Binder mutations against the HD domain-containing protein, round by round

The target is an HD domain-containing protein from Bacteria.

Target sequence: MSSGLSQRFEDALTFTARLHATQTRKGTEIPYIAHLLAVASLVITHGGDQDEAIAGLFHDTIEDQGGRPTWEMIRAQFGERVAAIIDGCTDTDVQLKPPWRERKERYLHHLRAASPSVKLVAAAVCEV

Starting binder sequence: QRFWAFFRGKSLDVYLIIMVGVKSARDDEGENPEEFKELIKEIAVEAAKENGIDTEEVEEFVEEAFNR

The two are predicted to dock like this:
Amino acid sequence: MSSGLSQRFEDALTFTARLHATQTRKGTEIPYIAHLLAVASLVITHGGDQDEAIAGLFHDTIEDQGGRPTWEMIRAQFGERVAAIIDGCTDTDVQLKPPWRERKERYLHHLRAASPSVKLVAAAVCEV
Amino acid sequence: QRFWAFFRGKSLDVYLIIMVGVKSARDDEGENPEEFKELIKEIAVEAAKENGIDTEEVEEFVEEAFNR
């Protein structure tokens, strides 16, 4: 790890905990933060850097009703690289509502072309 | 974590196709589930060929992931 974990990671933990404070995992009473912490942990243990771990904590921002405004706040506070990773993990075609098959094909092929950072975070999200 | 361990040293692309695909199918609440499963297999098999991974194993992993 080039920089390790610092105050930025602590700030991200606080930010994501507040952002998802009342959210639970679908169909359960389990606080959503448990999922986010597991994602960040898996990213770190598999060689991810601080930006990748932070992106893991925020990976659901665009899709979870926080939307682009929240993404912009994260970009401003945590930087362009974190924001780009989050964006790469998001199925951006949801808003356009194209035919189902085209939408899913495009998303899966997008992930195949994604950066190594996006692939790592997306994989961690799916594992937990 | 079984799928991660299996594909980590080979190709994250195949892993992502399978696991992201299954998650996306579940999030869409069953819209066209059989057609989507076949789409995932098609794309995952293509990636498997590109990475020298046994395509029959990939198809089996897709079935397992949907039953998970």

All structures and outcomes here are computed estimates of interface quality, and no experiment stands behind them.

The first round tests Ala47Ser, in the binder's second helix. The model does not place the starting design on the target with any confidence, so what Ala47 touches is unknown. By the model, the mutant is about as likely to bind as its parent, and the starting design remains the reference. The mutant has no trustworthy pose either. Serine is only slightly larger than alanine and adds a small polar group, which may be too mild a change to matter, but there are no reliable contacts to check that against.

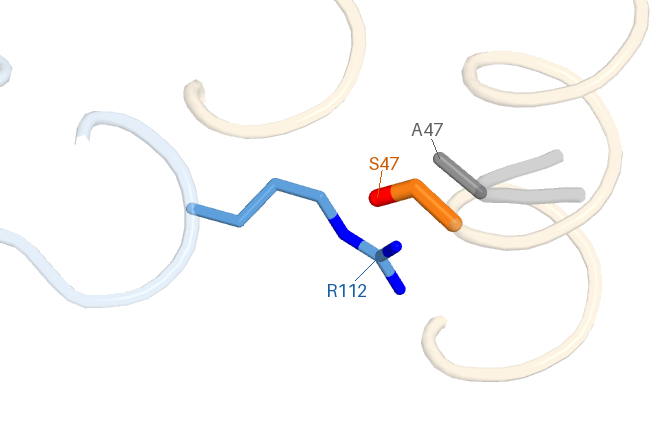
Close-up of Ala47Ser, with the old side chain in gray, the new one in orange and the target's Arg112 in blue. Only one of the repeated predictions is pictured each time, with dashes for its possible hydrogen bonds; some don't hold up in repeat predictions, and the text doesn't count them.

The next round tests Lys23Ile, in the binder's first helix. Again, the starting design offers no dependable view of what Lys23 does. The mutant is predicted to bind better and becomes the reference. It now has a pose that can be read, in which Ile23 rests against the target's Cys126. A likely reason is that an apolar side chain suits this neighbor better than lysine's charged end does.

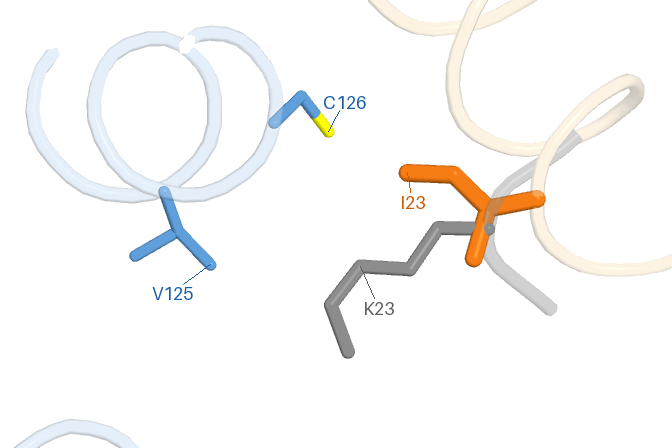
Close-up of Lys23Ile, with the target's Val125 and Cys126.

The third round combines Arg8Asn + Leu16Met. Arg8, in the binder's N-terminal loop, makes only slight contact with the target's His46. Leu16, in the first helix, is more deeply involved, packing against the target's Lys119, Ala122 and Ala123. The double mutant is less likely to bind, by the model, so the reference stays. Its pose is no longer reliable, and the new contacts cannot be read. Asparagine lacks arginine's charge and length, while methionine is apolar like leucine but more flexible; either swap could be at fault, and the pair does not say which.

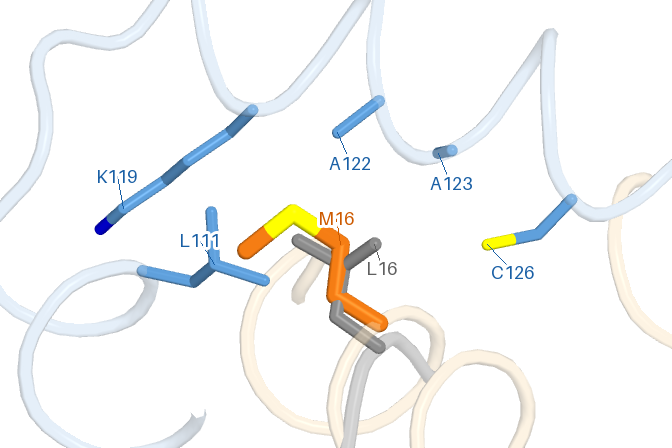
Close-up of Leu16Met, with the target's Leu111, Lys119, Ala122, Ala123 and Cys126.

Round four is Asp13Trp, in the first helix. In the reference, Asp13 forms a salt bridge with the target's Lys119. The mutation is predicted to destabilize the complex and is not carried forward. The model loses its confident placement, so no contacts can be given for Trp13. The probable cause is the loss of negative charge: tryptophan is large and aromatic, but it cannot form a salt bridge with a lysine.

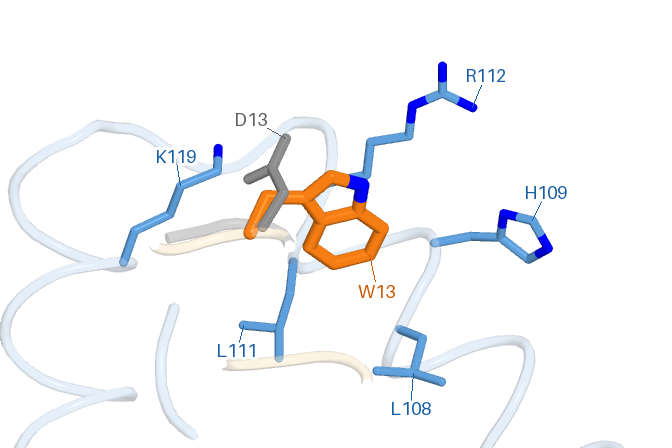
Close-up of Asp13Trp, with the target's Leu108, His109, Leu111, Arg112 and Lys119.

Round five pairs Tyr15Ile + Ala47Asp. Tyr15, in the first helix, packs against the target's Ala123 and Cys126 and also hydrogen-bonds to Glu127, including its backbone. Ala47, in the second helix, just grazes the target's Arg112. Predicted affinity is lower for the pair, and the reference is unchanged. With no dependable pose, the new contacts are unknown. Isoleucine can still pack, but its side chain cannot hydrogen-bond, which may explain the loss. Aspartate near an arginine is not an obvious clash, though its share in the result cannot be separated.

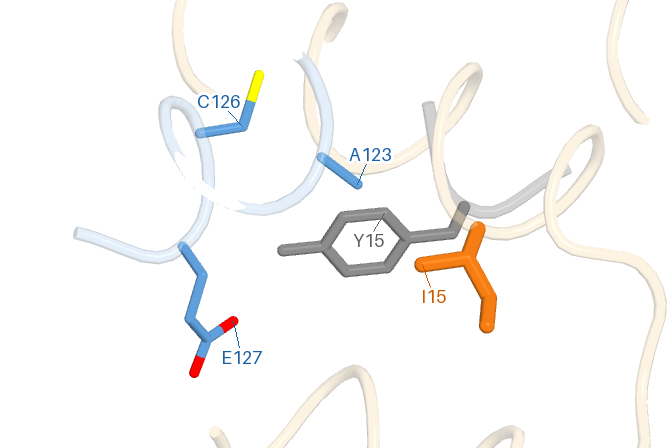
Close-up of Tyr15Ile, with the target's Ala123, Cys126 and Glu127.

The sixth round brings Gln1Arg + Ile17Arg. Gln1, at the start of the N-terminal loop, packs on the target's Glu127 and hydrogen-bonds to it through its own backbone. Ile17, in the first helix, packs against the target's Arg112. The double mutant is predicted to bind worse, and the reference holds. Here too the model has no firm pose to offer. An arginine at position 17 would set one positive charge near another, a plausible source of the trouble. Arg1 would at least face an acidic residue, but its own effect is not isolated.

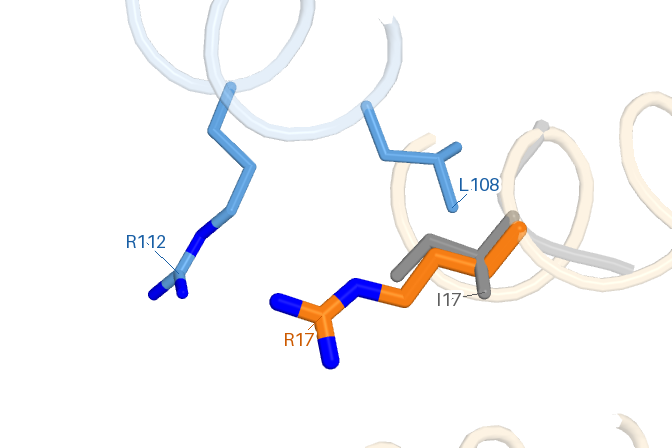
Close-up of Ile17Arg, with the target's Leu108 and Arg112.

Round seven makes two conservative changes in the first helix, Asp13Glu + Ile23Met. Asp13 has its salt bridge with the target's Lys119, and Ile23 packs on the target's Cys126. Together the mutations are predicted to stabilize the complex, and the double mutant is the new reference. Glu13 now packs on both Arg112 and Lys119 of the target, with its salt bridge made to Arg112, while Met23 keeps the contact with Cys126. Elsewhere, the binder's Leu12 gains packing on the target's Leu120, and its Glu29 gains a salt bridge with the target's Arg103. Glutamate keeps the negative charge and has a longer reach, which may help it engage both basic residues, although the round does not separate it from Met23.

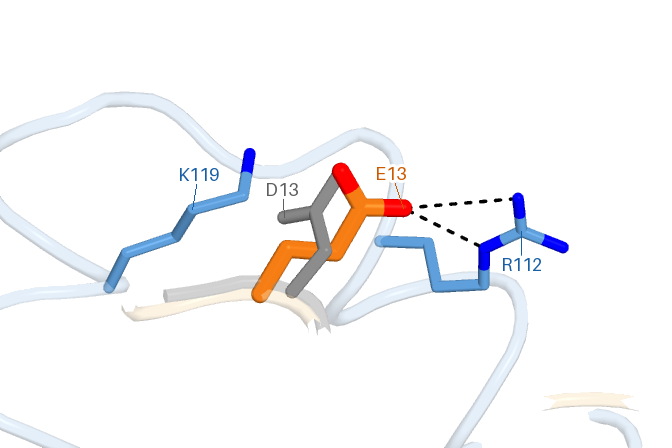
Close-up of Asp13Glu, with the target's Arg112 and Lys119.

Round eight is Glu35Pro, in the binder's second helix, where Glu35 forms a salt bridge with the target's Arg101. By the model, the mutant is less likely to bind, and it is set aside. Pro35 has no lasting contact with the target, and Glu29 in the neighboring loop loses both its packing on the target's Trp100 and its salt bridge with Arg103. Proline has no charge with which to hold Arg101, and that is probably part of the cost.

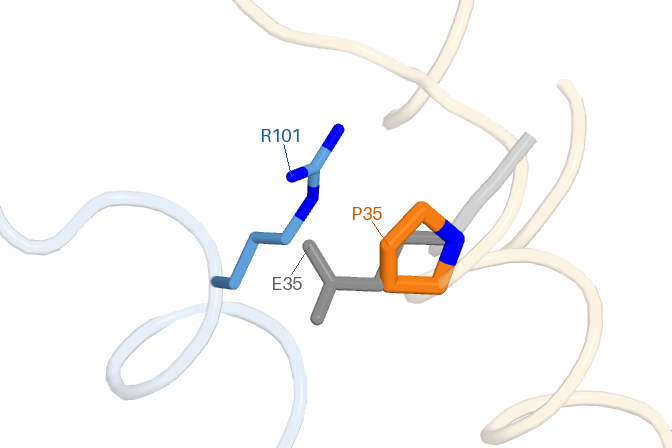
Close-up of Glu35Pro, with the target's Arg101.

Round nine combines Gln1Met + Glu13Tyr. Gln1 hydrogen-bonds through its backbone to the target's Glu127. Glu13 packs on the target's Arg112 and Lys119 and has a salt bridge with Arg112. The pair is predicted to bind far worse, so the reference does not move. No reliable pose remains from which to read new contacts. Tyrosine can be polar and can pack, but it normally carries no charge to pair with Arg112, which is a reasonable suspect. What Met1 adds to the loss is unknown.

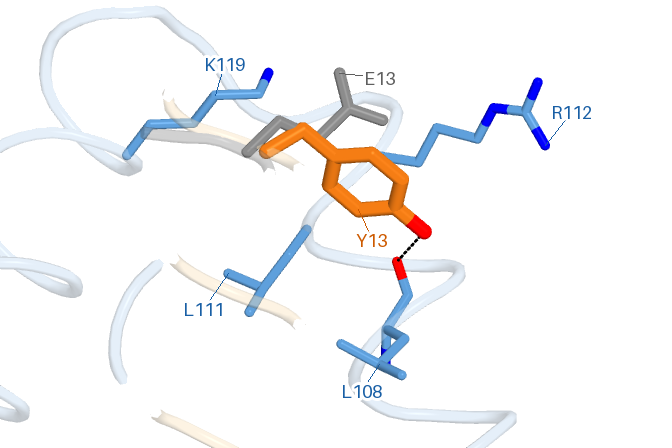
Close-up of Glu13Tyr, with the target's Leu108, Leu111, Arg112 and Lys119.

In round ten the mutations are Met23Arg + Leu39Trp, one in each helix. Met23 packs on the target's Cys126, and Leu39 packs on the target's Arg101 and Glu105. Predicted affinity is higher, and this double mutant becomes the reference. Arg23 still packs on Cys126 and adds a side-chain hydrogen bond to the backbone of the target's Val125. Trp39 keeps both of leucine's partners and reaches Leu108 as well, which the binder's Ile17 now also touches. The gain fits side chains that preserve the old packing and add something to it, but the two mutations share the result.

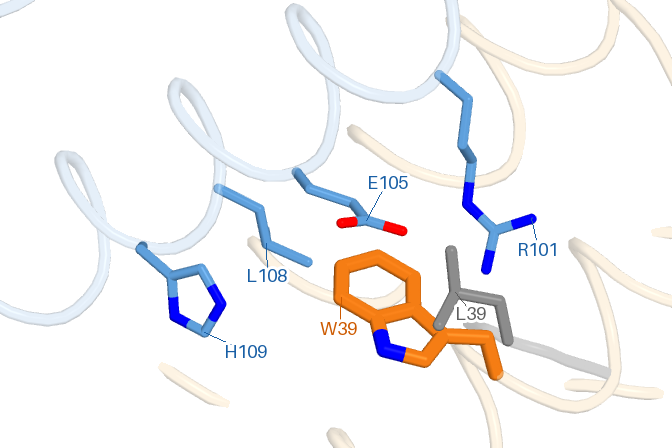
Close-up of Leu39Trp, with the target's Arg101, Glu105, Leu108 and His109.

The next round is Arg8Gln + Glu13Lys. Arg8, in the N-terminal loop, packs on the target's His46, and Glu13 keeps its salt bridge with Arg112 alongside its packing on Arg112 and Lys119. The double mutant is much less likely to bind, by the model, and is dropped. Its pose cannot be trusted, so its contacts are unknown. Lys13 would bring a positive charge to two positively charged target residues, and repulsion is the likeliest problem. Gln8, which gives up arginine's charge, may also contribute.

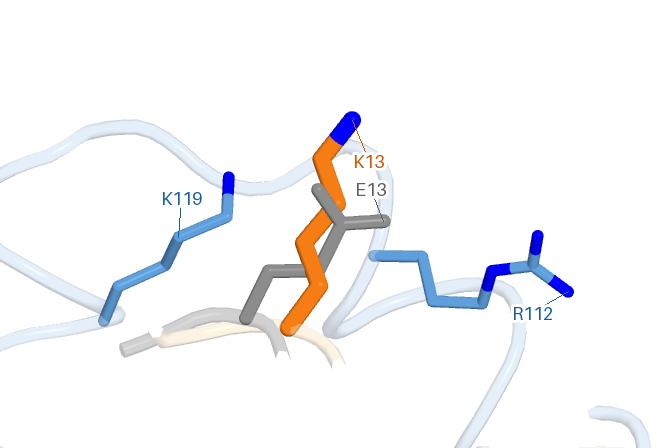
Close-up of Glu13Lys, with the target's Arg112 and Lys119.

Round twelve makes two mild changes, Arg2Lys + Ile40Val. Arg2, in the N-terminal loop, has no lasting contact with the target, and Ile40, in the second helix, only brushes the target's Leu108. The pair is predicted to bind better, and it replaces the reference. Lys2 comes into faint contact with the target's Glu127, while Val40 has no stable partner. Farther away, the backbone of the binder's Ser24 gains a hydrogen bond to the target's Trp100, and the binder's Val20 exchanges packing on Leu108 for packing on Leu111. The contacts at the mutated positions are too slight to explain the improvement.

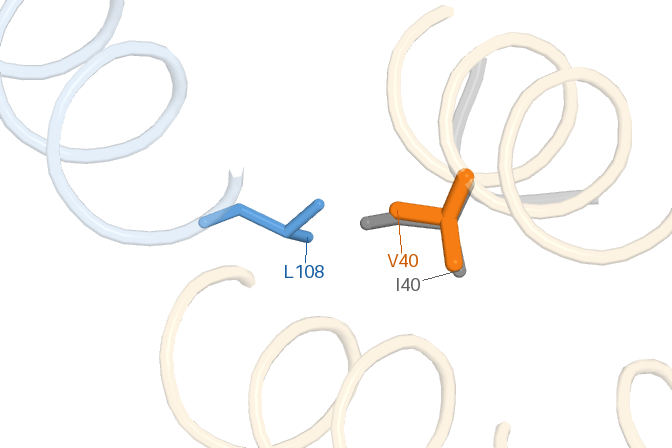
Close-up of Ile40Val, with the target's Leu108.

Round thirteen tests Leu12Ile + Trp39Asp. Leu12, in the first helix, packs on the target's Lys119 and Leu120. Trp39, in the second, packs on the target's Glu105 and Leu108. The model predicts a strongly destabilized complex, and the reference is kept. The binder shifts on the target. Ile12 holds its old partners and adds Ala123, whereas Asp39 packs on Trp100 and forms a salt bridge with Arg101. Glu13 no longer packs on Lys119, nor Ile17 on Arg112. Aspartate is much smaller than tryptophan and cannot replace its broad apolar surface, so the new salt bridge may be poor compensation. Still, Leu12Ile is part of the same result.

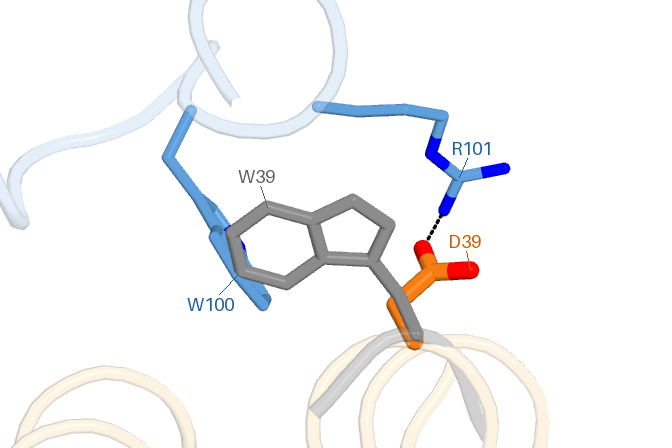
Close-up of Trp39Asp, the old binder laid onto the new pose, with the target's Trp100 and Arg101.

Round fourteen is Ile17Val + Arg23Lys, both in the first helix. Ile17 packs on the target's Leu108 and Arg112. Arg23 packs on the target's Cys126 and hydrogen-bonds to the backbone of Val125. Predicted affinity is far lower, and neither mutation is kept. Val17 still packs on Arg112 but loses Leu108, and Lys23 has only a faint contact with Cys126. The binder's Ser24 and Asp27 also lose their contacts with the target's Trp100, and Asp27 its salt bridge with Lys104. Valine's smaller size could account for the lost packing, and lysine's positive charge evidently does not preserve what Arg23 does; the balance between the two is unresolved.

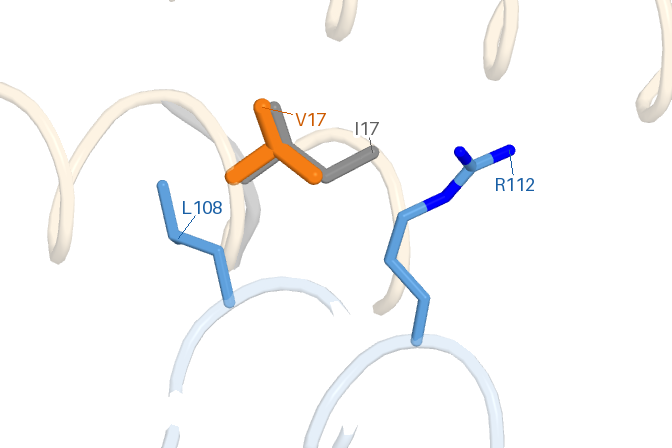
Close-up of Ile17Val, with the target's Leu108 and Arg112.

Round fifteen joins Lys2Ser + Ala25Gln. Lys2 lightly touches the target's Glu127, and Ala25, near the end of the first helix, lightly touches the target's Trp100. The double mutant is predicted to bind worse, leaving the reference in place. Ser2 actually gains a hydrogen bond to Glu127, and Gln25 touches Trp100 as lightly as alanine did. The visible losses lie nearby: Ser24 and Asp27 give up their contacts with Trp100, and Asp27 its salt bridge with the target's Lys104. The bulkier, polar glutamine may disturb this area, but the contacts do not prove it.

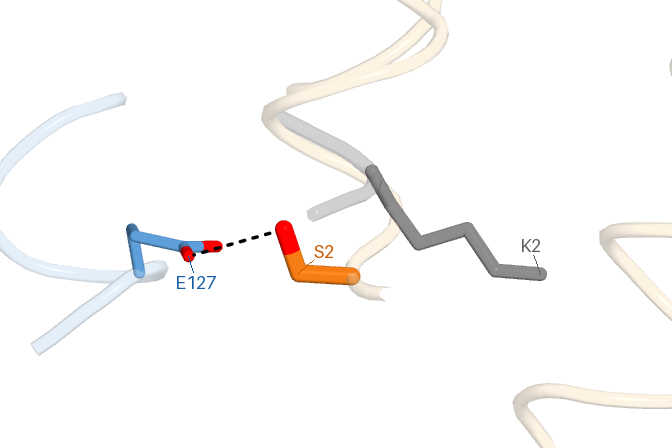
Close-up of Lys2Ser, with the target's Glu127.

Round sixteen is Trp4Gln, in the N-terminal loop, where Trp4 packs on the target's His46. The model sees essentially no difference in binding, and the reference stays as it is. Gln4 has no stable contact with the target. The binder's Met19 loses its packing on Cys126, while its Asp28 gains a salt bridge with the target's Lys26. The simplest reading is that Trp4's aromatic contact with His46 contributes little to the predicted interface, or that its loss is offset elsewhere.

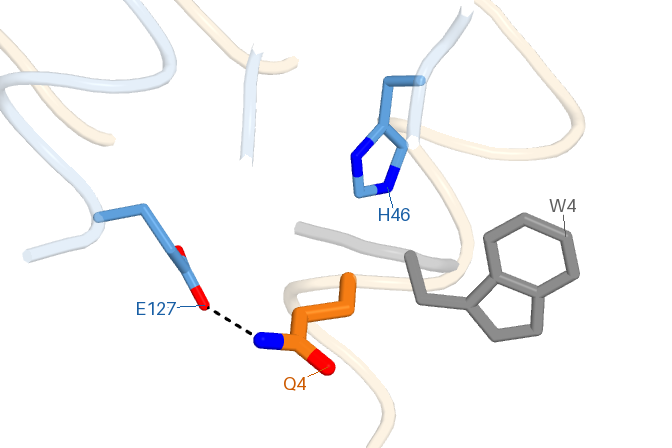
Close-up of Trp4Gln, with the target's His46 and Glu127.

Round seventeen combines Leu12Val + Ala47Gly. Leu12 packs on the target's Lys119 and Leu120; Ala47 barely reaches the target's Arg112. The pair is much less likely to bind, by the model, and the reference remains. Val12 keeps Lys119 but loses Leu120, and Gly47 touches Arg112 no more than alanine did. The binder's Glu35 also loses its salt bridge with the target's Arg101, and contacts with Trp100 weaken. Valine is shorter than leucine, which may explain the missing contact with Leu120. Glycine could also loosen the helix, so the blame stays shared.

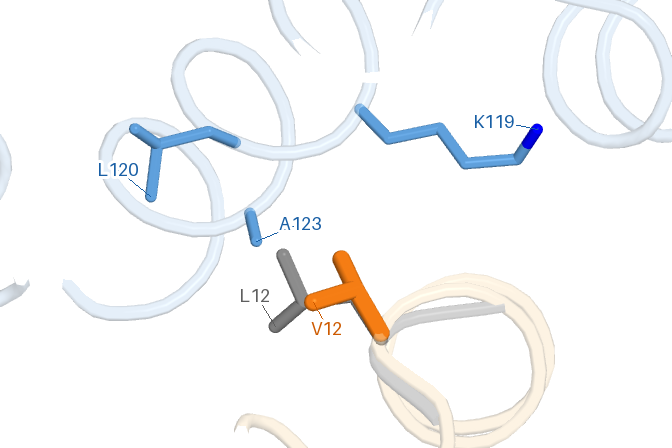
Close-up of Leu12Val, with the target's Lys119, Leu120 and Ala123.

Round eighteen is Lys2Tyr + Ala47Gln. The starting contacts are slight at both sites: Lys2 with the target's Glu127, and Ala47 with the target's Arg112. Even so, the double mutant is predicted to bind far worse and goes no further. Tyr2 finds no stable partner. Gln47 gains a hydrogen bond to Arg112, but Glu13 loses both its packing on that arginine and its salt bridge with it. Gln47 may be competing for Arg112, giving a polar contact in place of a charged one, though Lys2Tyr could also play a part.

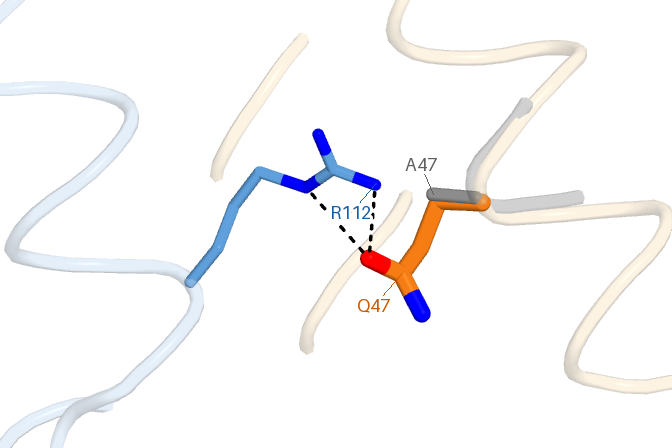
Close-up of Ala47Gln, with the target's Arg112.

Round nineteen tests Phe7Gln, in the N-terminal loop, where Phe7 has no lasting contact with the target. The mutation is predicted to stabilize the complex, and the mutant becomes the reference. Gln7 itself only skims the target's His46. The larger change is next door, where the binder's Phe6 now packs on the target's Leu42, His46 and Leu120. Some contacts are lost in exchange: Trp4 with His46, Tyr15 with Ala123, and Ile43 with Arg112. Perhaps a polar residue at position 7 leaves the apolar contacts to Phe6, a better use of the loop than two neighboring aromatics.

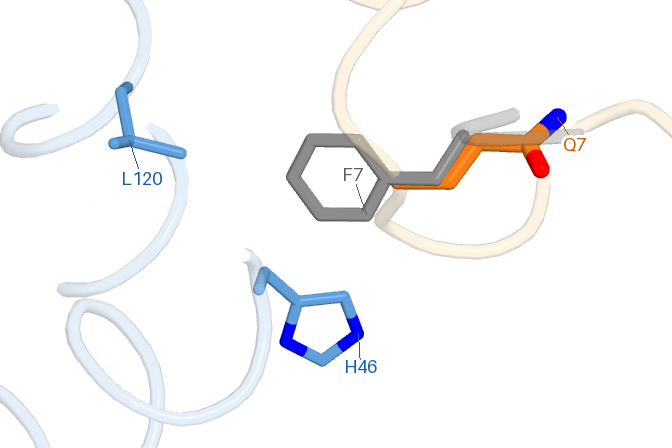
Close-up of Phe7Gln, with the target's His46 and Leu120.

This last reference is the best design overall. It carries Arg2Lys + Phe7Gln + Asp13Glu + Lys23Arg + Leu39Trp + Ile40Val relative to the start, and it is predicted to bind far better, with an interface the model places confidently.

Final binder sequence: QKFWAFQRGKSLEVYLIIMVGVRSARDDEGENPEEFKEWVKEIAVEAAKENGIDTEEVEEFVEEAFNR

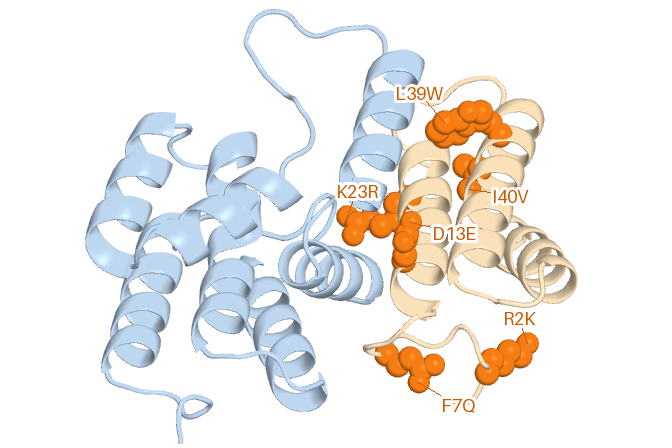
The whole final complex, with the target in pale blue, the binder in pale orange and the side chains that differ from the start as orange spheres.

What the predictions favor against this target is an apolar first helix edged with well-placed charges. Leu12, Leu16, Ile17 and Val20 of the binder pack among the target's Leu108, Leu111, Lys119, Leu120 and the alanines at 122 and 123. Shortening Leu12 or Ile17 to valine accompanies large predicted losses, and so does Leu12Ile, but always alongside a second mutation. An arginine at position 17 also looks unwise, since the target's Arg112 is close by.

Position 13 gives the most consistent lesson. It needs a negative charge facing the target's Arg112 and Lys119: the glutamate is in the best design, while tryptophan, tyrosine and lysine all come with predicted losses, the tryptophan on its own. At position 23, isoleucine alone improves on the starting lysine, and arginine is the choice in the best design, where it packs on Cys126 and hydrogen-bonds to the backbone of Val125. Returning to lysine comes with a large predicted loss, though together with Ile17Val. Tyr15 is best left able to hydrogen-bond to Glu127.

On the second helix, position 39 appears to want a broad apolar side chain against Glu105, Leu108 and His109, and aspartate is a poor substitute. Glu35 is worth keeping for its salt bridge with Arg101. In the loop between the helices, Asp27, Asp28 and Glu29 pair with the target's Lys104, Lys26 and Arg103, so the acidic character there seems worth preserving.

In the N-terminal loop, Phe6 is the aromatic that matters in the final model, set among Leu42, His46, Leu120, Ala123 and Ala124. Arg8 forms a salt bridge with Glu52, and both of its replacements appear in weaker designs, though never alone. Trp4 looks expendable, and position 7 does better polar. Position 47 is best kept small: serine is neutral there, while aspartate, glycine and glutamine appear only in losing pairs. Above all, the predictions warn against placing positive charge near Arg112 and Lys119, and against giving up an established salt bridge or apolar contact for a new polar one.